Designing a minibinder against a Caudoviricetes dTMP kinase

Target, dTMP kinase from Caudoviricetes: MIQKQPNYILVEGPDGSGKTTAATALAEILQKRRKNVVRMREPGGTPIAEHLRSVILGTDYLRLSESEEITPLAEMFMLLAARTQSMACVKRLIEAQPDTFVIADRGFPSTFAYQVCDSQTEQVYENTWQMLAPQSRLSILLDVSYDVSCERRKQREGFADRIEQRLTEEKFNEMRNRYTQVPGGYDLVINTDNLSVSDVTRQILGYIFNESQPVRTSNA

Starting minibinder, 68 residues: MRPSILSYAESIAERMEASGGRGTAEDRELFFFALSSALYMGFDDYEDEIEALYKYLSEEERRILLSQ

Structure prediction before any mutation:
């Protein structure tokens, strides 16, 4: 069993699940409670990780305007490399400042959901995540249905990225299903279809601080 | 209230200056990480303070972080 890291909080989920908004709200609340908070850009955060991010997620221009395509396994290794580089910084930060909350918006589960596509990639993931993934104090999956995801993404100002633009219901559901099958699982799974950001954030905070709502009596 | 990650980045910058402007490799990595985090979090009220920290980035680091 992977031993938990102090104050590393992983927020995962498909696009439209509200994960970025929830991570932002959580960070703001923790800062108001006088906690030191760092949000983690994924992949990214170090010069090497940012370079790898540019190759993997950047313009996609290199892959579109060149004859070379990145194979699924190569993409997985580049993501693992970027994440490993970033996690070394996170580990040093937590060791130097143990009370700091590090909120990661995506991590190793995203690699499983997006990059595992056959037995070879699955084996590579299984062999590496146990060794390389940071042990989180709390890992959270924000789940969402396709229809709600589409509606939330449609309400967003700005352009959908190329992945969102090409996301069919079938591909979304395949990726969503892989999120639920991530090795190691999650501490908390919240379906956000009918929940506000405030509702989600309250559940997360309750888990972090063991805060609970007063028990309602039967005559209330 | 001043974001804690910004204060953290500033403290590393001070440590780098105290050591002759180079700092350890670890200090430079943590500084880049902290500044990257601050930019990602988007503290509109602290844009000038964040920009003041750019001088501690190498030219290559500045290009990587700010070319988005």
């Amino acid at each position: 069993m992977i031993q938990k890291q102090p104050n590393y909080i992983l927020v995962e989920g498909p696009d439209g699940s509200g994960k970025t908004t929830a991570a932002t709200a959580l960070a703001e609340i923790l800062q108001k409670r006088r906690k030191n908070v760092v949000r983690m850009r994924e992949p990214g955060g170090t010069p090497i990780a940012e370079h790898l991010r540019s190759v993997i997620l950047g313009t996609d221009y290199l892959r579109l305007s060149e004859s070379e395509e990145i194979t699924p396994l190569a993409e997985m290794f580049m993501l693992l490399a970027a994440r490993t580089q970033s996690m070394a910084c996170v580990k040093r930060l937590i060791e130097a400042q143990p009370d700091t909350f590090v909120i990661a918006d995506r991590g190793f589960p995203s690699t499983f959901a997006y990059q595992v596509c056959d037995s070879q990639t699955e084996q590579v993931y299984e062999n590496t995540w146990q060794m390389l993934a940071p042990q989180s104090r709390l890992s959270i999956l924000l789940d969402v249905s396709y229809d709600v995801s589409c509606e939330r993404r449609k309400q967003r100002e700005g352009f959908a990225d190329r992945i969102e633009q090409r996301l069919t219901e079938e591909k979304f559901n395949e990726m969503r299903n892989r999120y639920t099958q991530v090795p190691g699982g999650y501490d908390l799974v919240i379906n956000t279809d009918n929940l506000s950001v405030s509702d989600v954030t309250r559940q997360i905070l309750g888990y972090i601080f063991n805060e609970s709502q007063p028990v309602r009596t039967s005559n209330a | 209230m001043r974001p804690s990650i910004l204060s953290y980045a500033e403290s590393i910058a001070e440590r780098m200056e105290a050591s002759g402007g180079r700092g350890t490799a670890e200090d430079r990595e943590l500084f880049f990480f902290a500044l990257s985090s601050a930019l990602y979090m988007g503290f509109d009220d602290y844009e000038d303070e964040i920009e003041a920290l750019y001088k501690y980035l190498s030219e290559e680091e500045r290009r990587i972080l700010l070319s988005q």

The target site combines a strand (V37 to M40), the following loop (R41, G45, T46) and helical surfaces around P47 and C89 to L93. Binder helix 2 lies across it, with F33 in a largely nonpolar patch, F32 against the loop, Y40 along the strand and E29 paired with target R92. Helices 1 and 4 add flanking contacts. All structures and binding outcomes here are computed predictions, and none has been measured.

1. Swapped into the starting design, Y to F at position 40 and F to L at position 43 do not alter predicted binding. F40 keeps the contacts with target R39, M40 and R41 but lacks the hydroxyl that hydrogen-bonds to D105, so that bond looks dispensable. L43 gives up a marginal contact with target Q31. The starting design remains the running best.

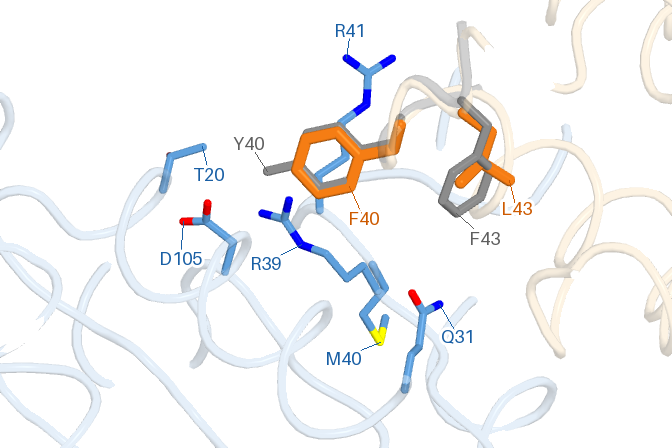
Y to F at position 40 and F to L at position 43, with old side chains gray, new ones orange and target residues, including Q31, R39, R41 and D105, blue. Only one of the repeated predictions is pictured each time, with dashes for its possible hydrogen bonds; only those that persist from model to model count as bonds in the text.

2. For this binder, S to A at position 11 is predicted to be binding-neutral. Neither side chain engages the target from this spot in helix 1. Elsewhere, binder M41 gains contact with target V37, while binder S4 loses its hydrogen bond to that residue's backbone. The swap is not kept.

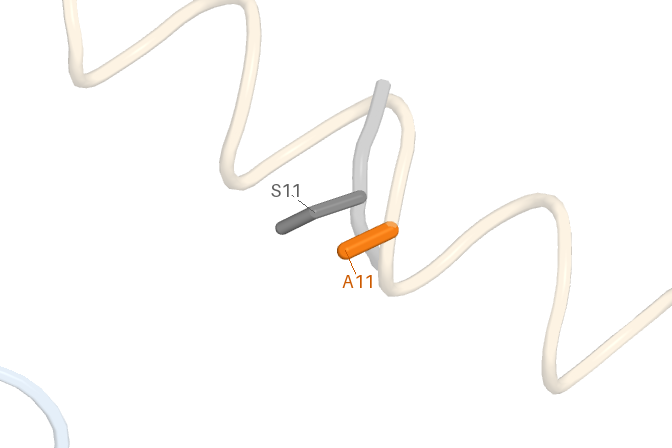
S to A at position 11, with no target residue close enough to draw.

3. With S to N at position 4, modelled binding strength seems level with the running best. The serine hydrogen-bonds to the backbone of target V37, whereas the asparagine bonds to target N36 and the K35 backbone. One polar arrangement apparently substitutes for another, and S4 stays.

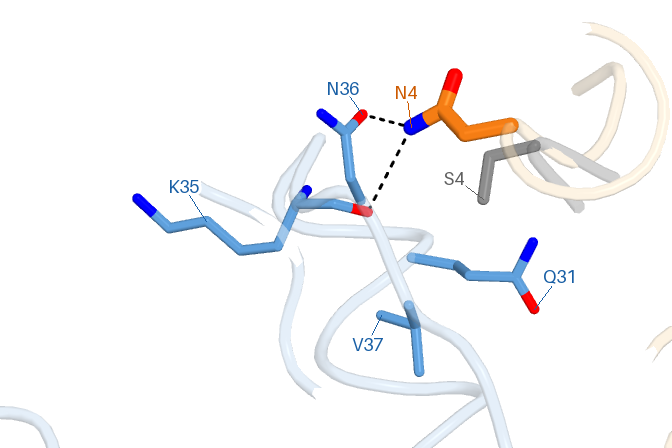
S to N at position 4, near target K35, N36 and V37.

4. For the variant with F to I at position 33, the predicted strength of binding persists. The phenyl ring touches target V38, M40, G45, C89 and V90, while isoleucine reaches only M40 and C89. A smaller hydrophobic group seems sufficient in this patch, but it brings no gain and F33 stays.

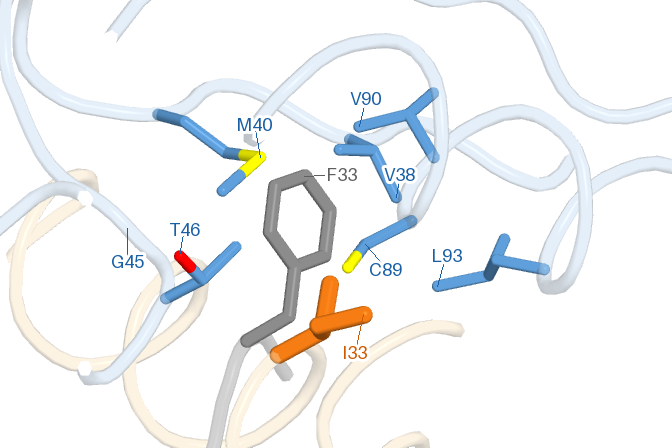
F to I at position 33, among target V38, M40, C89 and V90.

5. Swapped into the running best, I to K at position 5 and F to Q at position 33 severely impair predicted binding. The binder can no longer be placed reliably on the target. Both original side chains rest against target V38, so making them polar plausibly spoils a shared hydrophobic surface, though neither swap can be blamed alone. Both are discarded.

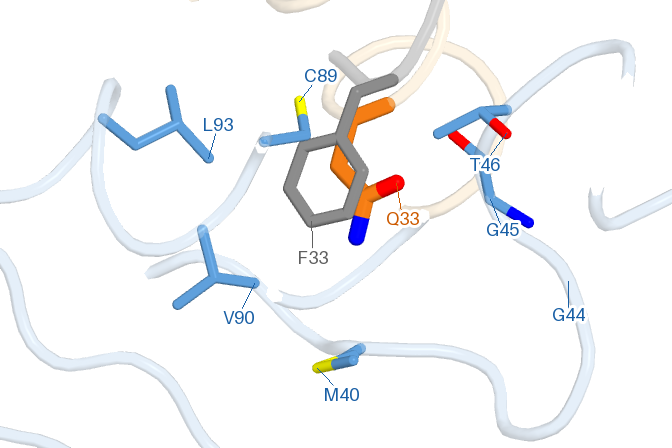
F to Q at position 33, with target M40, G45, C89 and V90.

6. S to N at position 37 is binding-neutral in the prediction. The asparagine preserves the hydrogen bond to the backbone of target R39 and adds contact with V38, but binder F33 and Y40 both lose touch with target M40. These shifts may offset each other, and S37 stays.

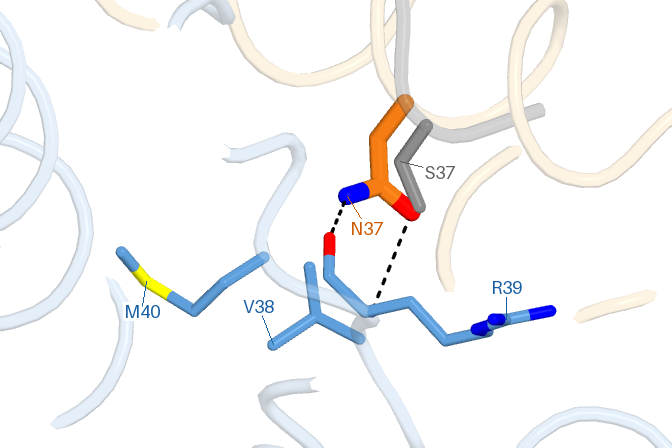
S to N at position 37, beside target V38, R39 and M40.

7. Computed binding strength with F to T at position 32 seems level with the running best. The ring spans target G45, T46, P47 and E50, while threonine meets only P47. New contacts may compensate: binder S36 reaches target G45, and binder E61 and L65 reach target P47. The swap is not carried forward.

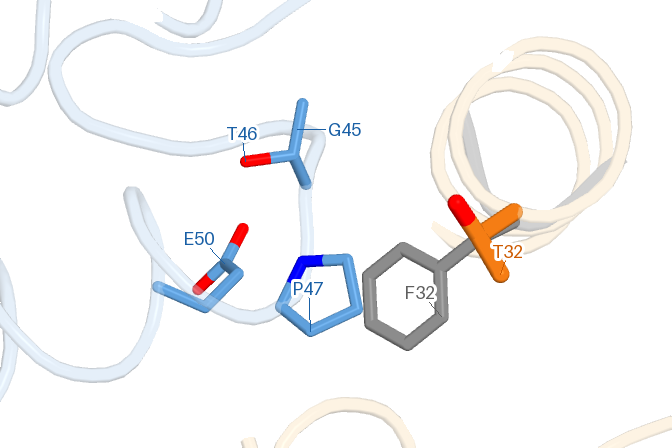
F to T at position 32, with target G45, T46, P47 and E50.

8. With E to A at position 60, the expected strength of binding holds. This helix 4 position makes no lasting contact with the target in either form, which probably explains why its charge matters little. Binder F33 picks up target L93, but the running best is unchanged.

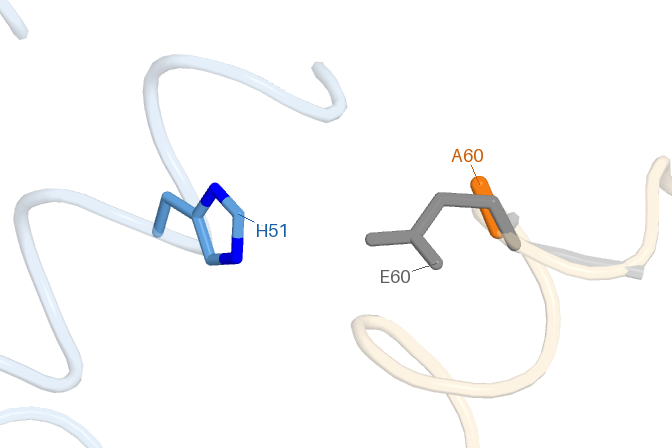
E to A at position 60, with target H51.

9. Introduced into the running best, L to K at position 30 sharply impairs predicted binding. The leucine lies against target R92, and the lysine variant finds no dependable binding position. A likely reason is that it brings a positive charge next to the arginine while removing nonpolar packing. L30 stays.

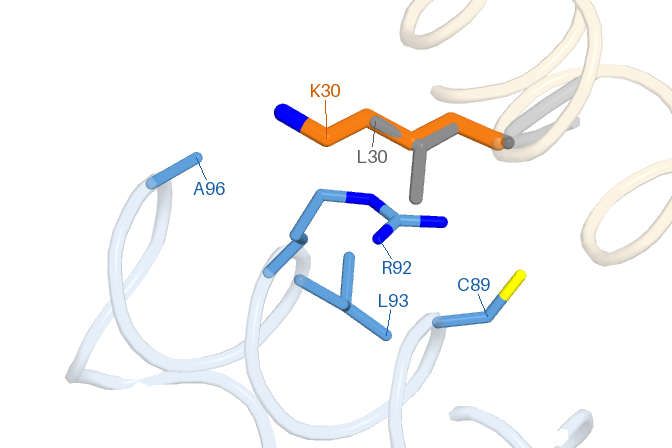
L to K at position 30, with the variant laid onto the earlier design's pose near target C89, R92, L93 and A96.

10. For this binder, I to V at position 5 helps predicted binding. Both branched, nonpolar side chains sit against target V38, and valine is just one carbon smaller. The contacts do not explain the gain. This variant becomes the running best.

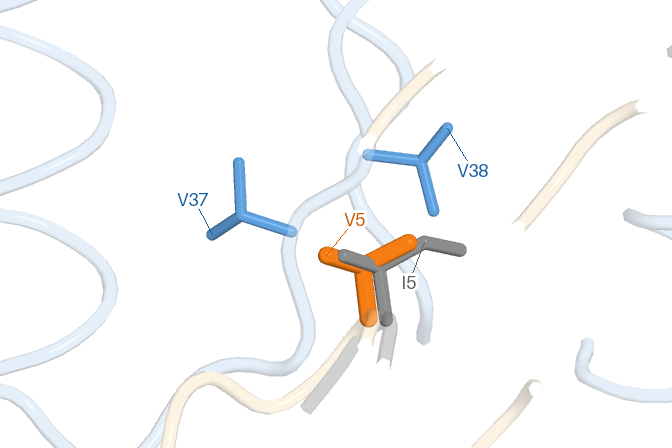
I to V at position 5, beside target V37 and V38.

11. Modelled binding strength with R to K at position 63 seems level with the running best. The arginine only grazes target H51, and the lysine keeps the charge but makes no consistent contact. There appears to be little to lose at this edge of the interface, and R63 stays.

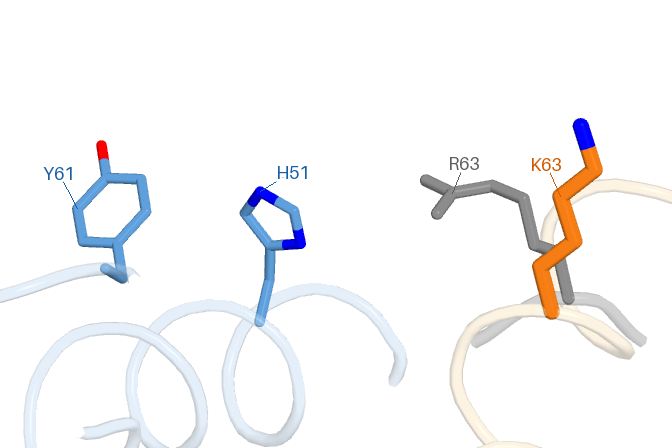
R to K at position 63, with target H51 and Y61.

12. For the variant with I to R at position 64, the computed strength of binding persists. The isoleucine touches target P47 and E50. The arginine keeps P47, hydrogen-bonds to target H51 and forms a salt bridge with target D60. Such polar bonds compete with water, which may be why they bring no net gain. The swap is not kept.

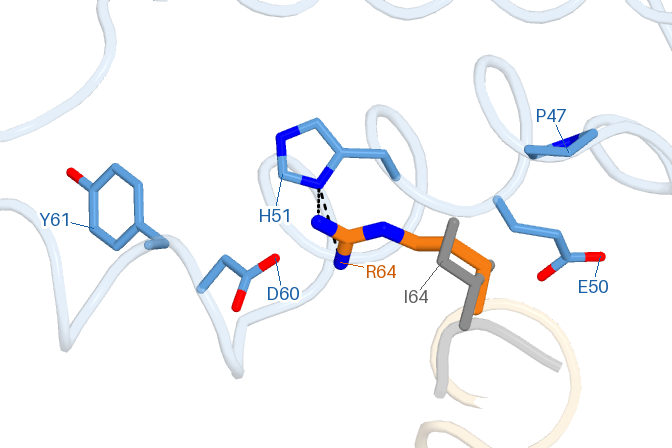
I to R at position 64, near target P47, E50, H51 and D60.

13. Swapped into the running best, M to R at position 1 does not alter expected binding. In this background neither residue at the binder's N terminus settles against the target, so the added charge appears to have no partner. M1 stays.

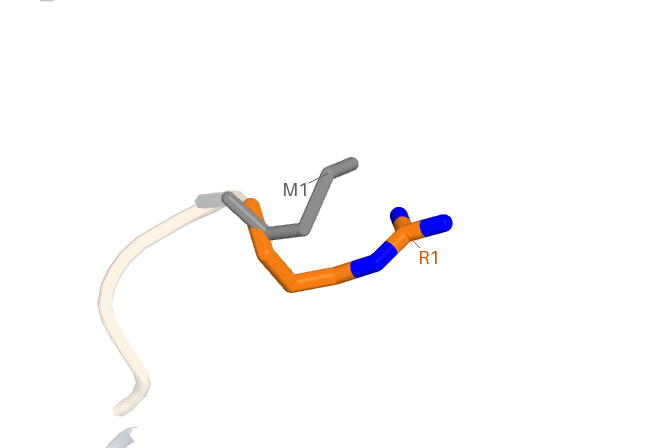
M to R at position 1, with no target residue within drawing range.

14. Together, F to Y at position 32 and Y to I at position 40 help predicted binding. Y32 keeps a ring against target G45, T46 and P47 but loses E50. I40 still lies along target R39, M40 and R41, without the hydrogen bond to D105, and binder S37 gains contact with target V38. The fit along the strand may improve, but neither swap can be credited alone. Both join V5 in the running best.

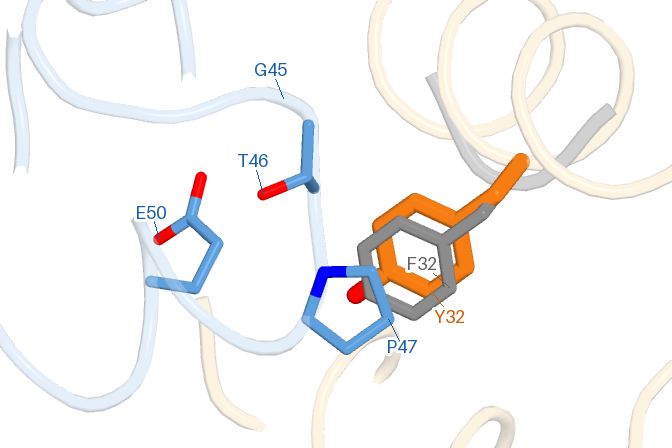
F to Y at position 32, with target G45, T46, P47 and E50.

15. With Y to Q at position 32, modelled binding strength seems far lower than for the running best. Glutamine retains target P47 but loses G45 and T46. Although some contacts form elsewhere, binder L30 and M41 also lose target R92 and V38, respectively. Ring loss alone is an incomplete explanation, since threonine is tolerated in variant 7. The longer, more polar glutamine may suit the loop poorly, or this background may depend more on the ring. Y32 stays.

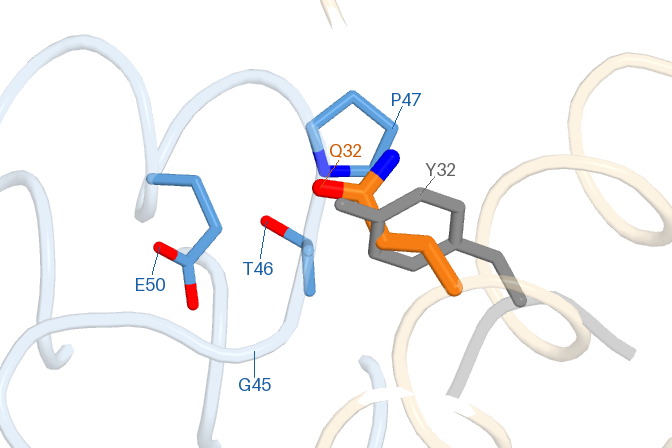
Y to Q at position 32, with target G45, T46, P47 and E50.

16. With F to R at position 33, the predicted strength of binding shrinks. The binder adopts a different pose, and residue 33 leaves the patch around target M40, C89 and V90 to lie against target N36 and Q97, hydrogen-bonding to them through its backbone. The nonpolar patch probably cannot accommodate a charge. F33 stays.

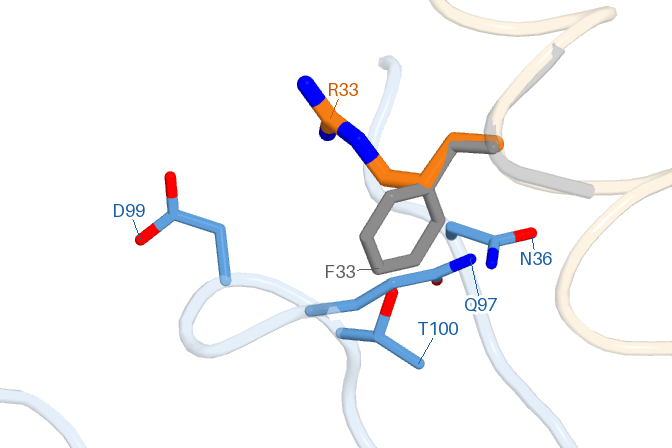
F to R at position 33, with the earlier binder laid onto the variant's pose near target N36, Q97 and T100.

17. Swapped into the running best, E to M at position 29 greatly boosts predicted binding. The glutamate touches target C89 and forms a salt bridge with R92. Methionine gives up that bridge and fits against target T46, Q85 and C89, suggesting that a flexible nonpolar chain suits the space between loop and helix better than a charge. Binder M1 and S4 also make new interactions with target N36. The running best now includes M29.

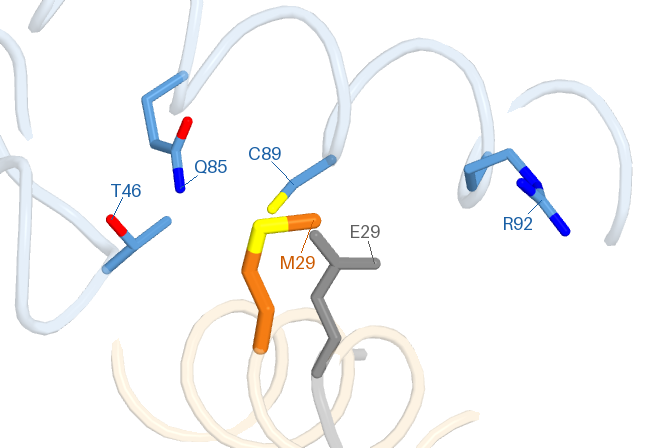
E to M at position 29, among target T46, Q85, C89 and R92.

18. For this binder, I to E at position 40 with E to K at position 61 is predicted to be binding-neutral. E40 keeps the contacts with target R39, M40 and R41, where the arginines may make its charge tolerable, although no salt bridge appears. K61 turns a glancing contact with target P47 into a steadier one. Neither swap is kept.

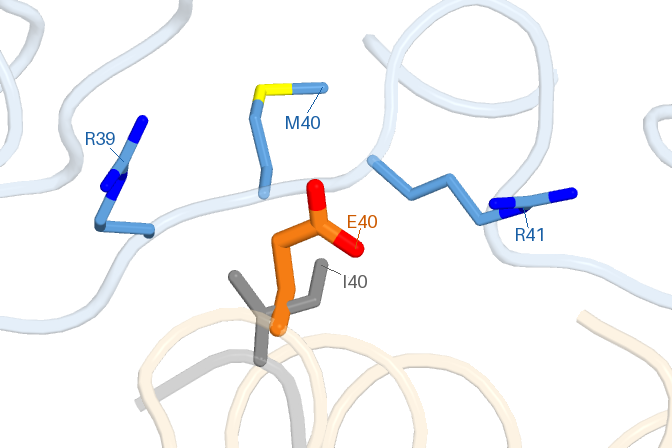
I to E at position 40, beside target R39, M40 and R41.

The overall best is variant 17, which carries V5, M29, Y32 and I40. It is predicted to bind far better than the starting design, and its interface is modelled with confidence.

Final sequence: MRPSVLSYAESIAERMEASGGRGTAEDRMLFYFALSSALIMGFDDYEDEIEALYKYLSEEERRILLSQ

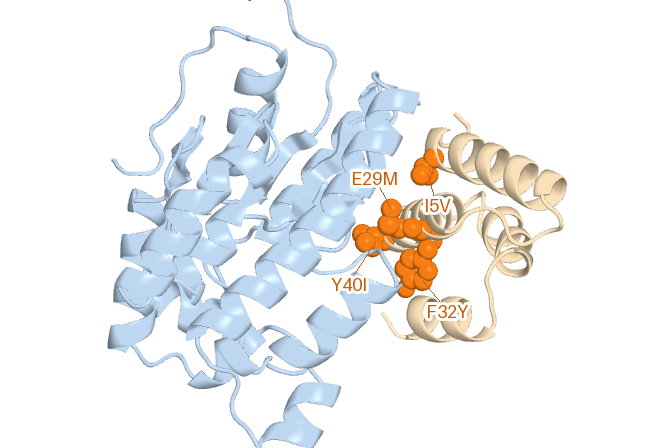
The final complex, with the target pale blue, the binder pale orange and the side chains that differ from the start as orange spheres.

Against this target, the predictions favor a largely nonpolar face on binder helix 2. That means methionine at position 29 against target T46, Q85 and C89, leucine at 30 beside target R92, and a hydrophobic residue at 33 over target M40 and C89, where phenylalanine and isoleucine both serve. Tyrosine at 32, covering target G45 to P47, is favored in combination with isoleucine at 40, although position 40 accepts varied side chains that lie along target R39 to R41. On helix 1, valine is preferred to isoleucine at position 5, against target V38.

The predictions argue against positive charge at binder positions 30 and 33, glutamine in place of Y32, and making 5 and 33 polar together. The swaps tried at positions 1, 11, 60 and 63 offer little, as do extra polar bonds from 4 and 64, so the fit of the central side chains appears to matter most.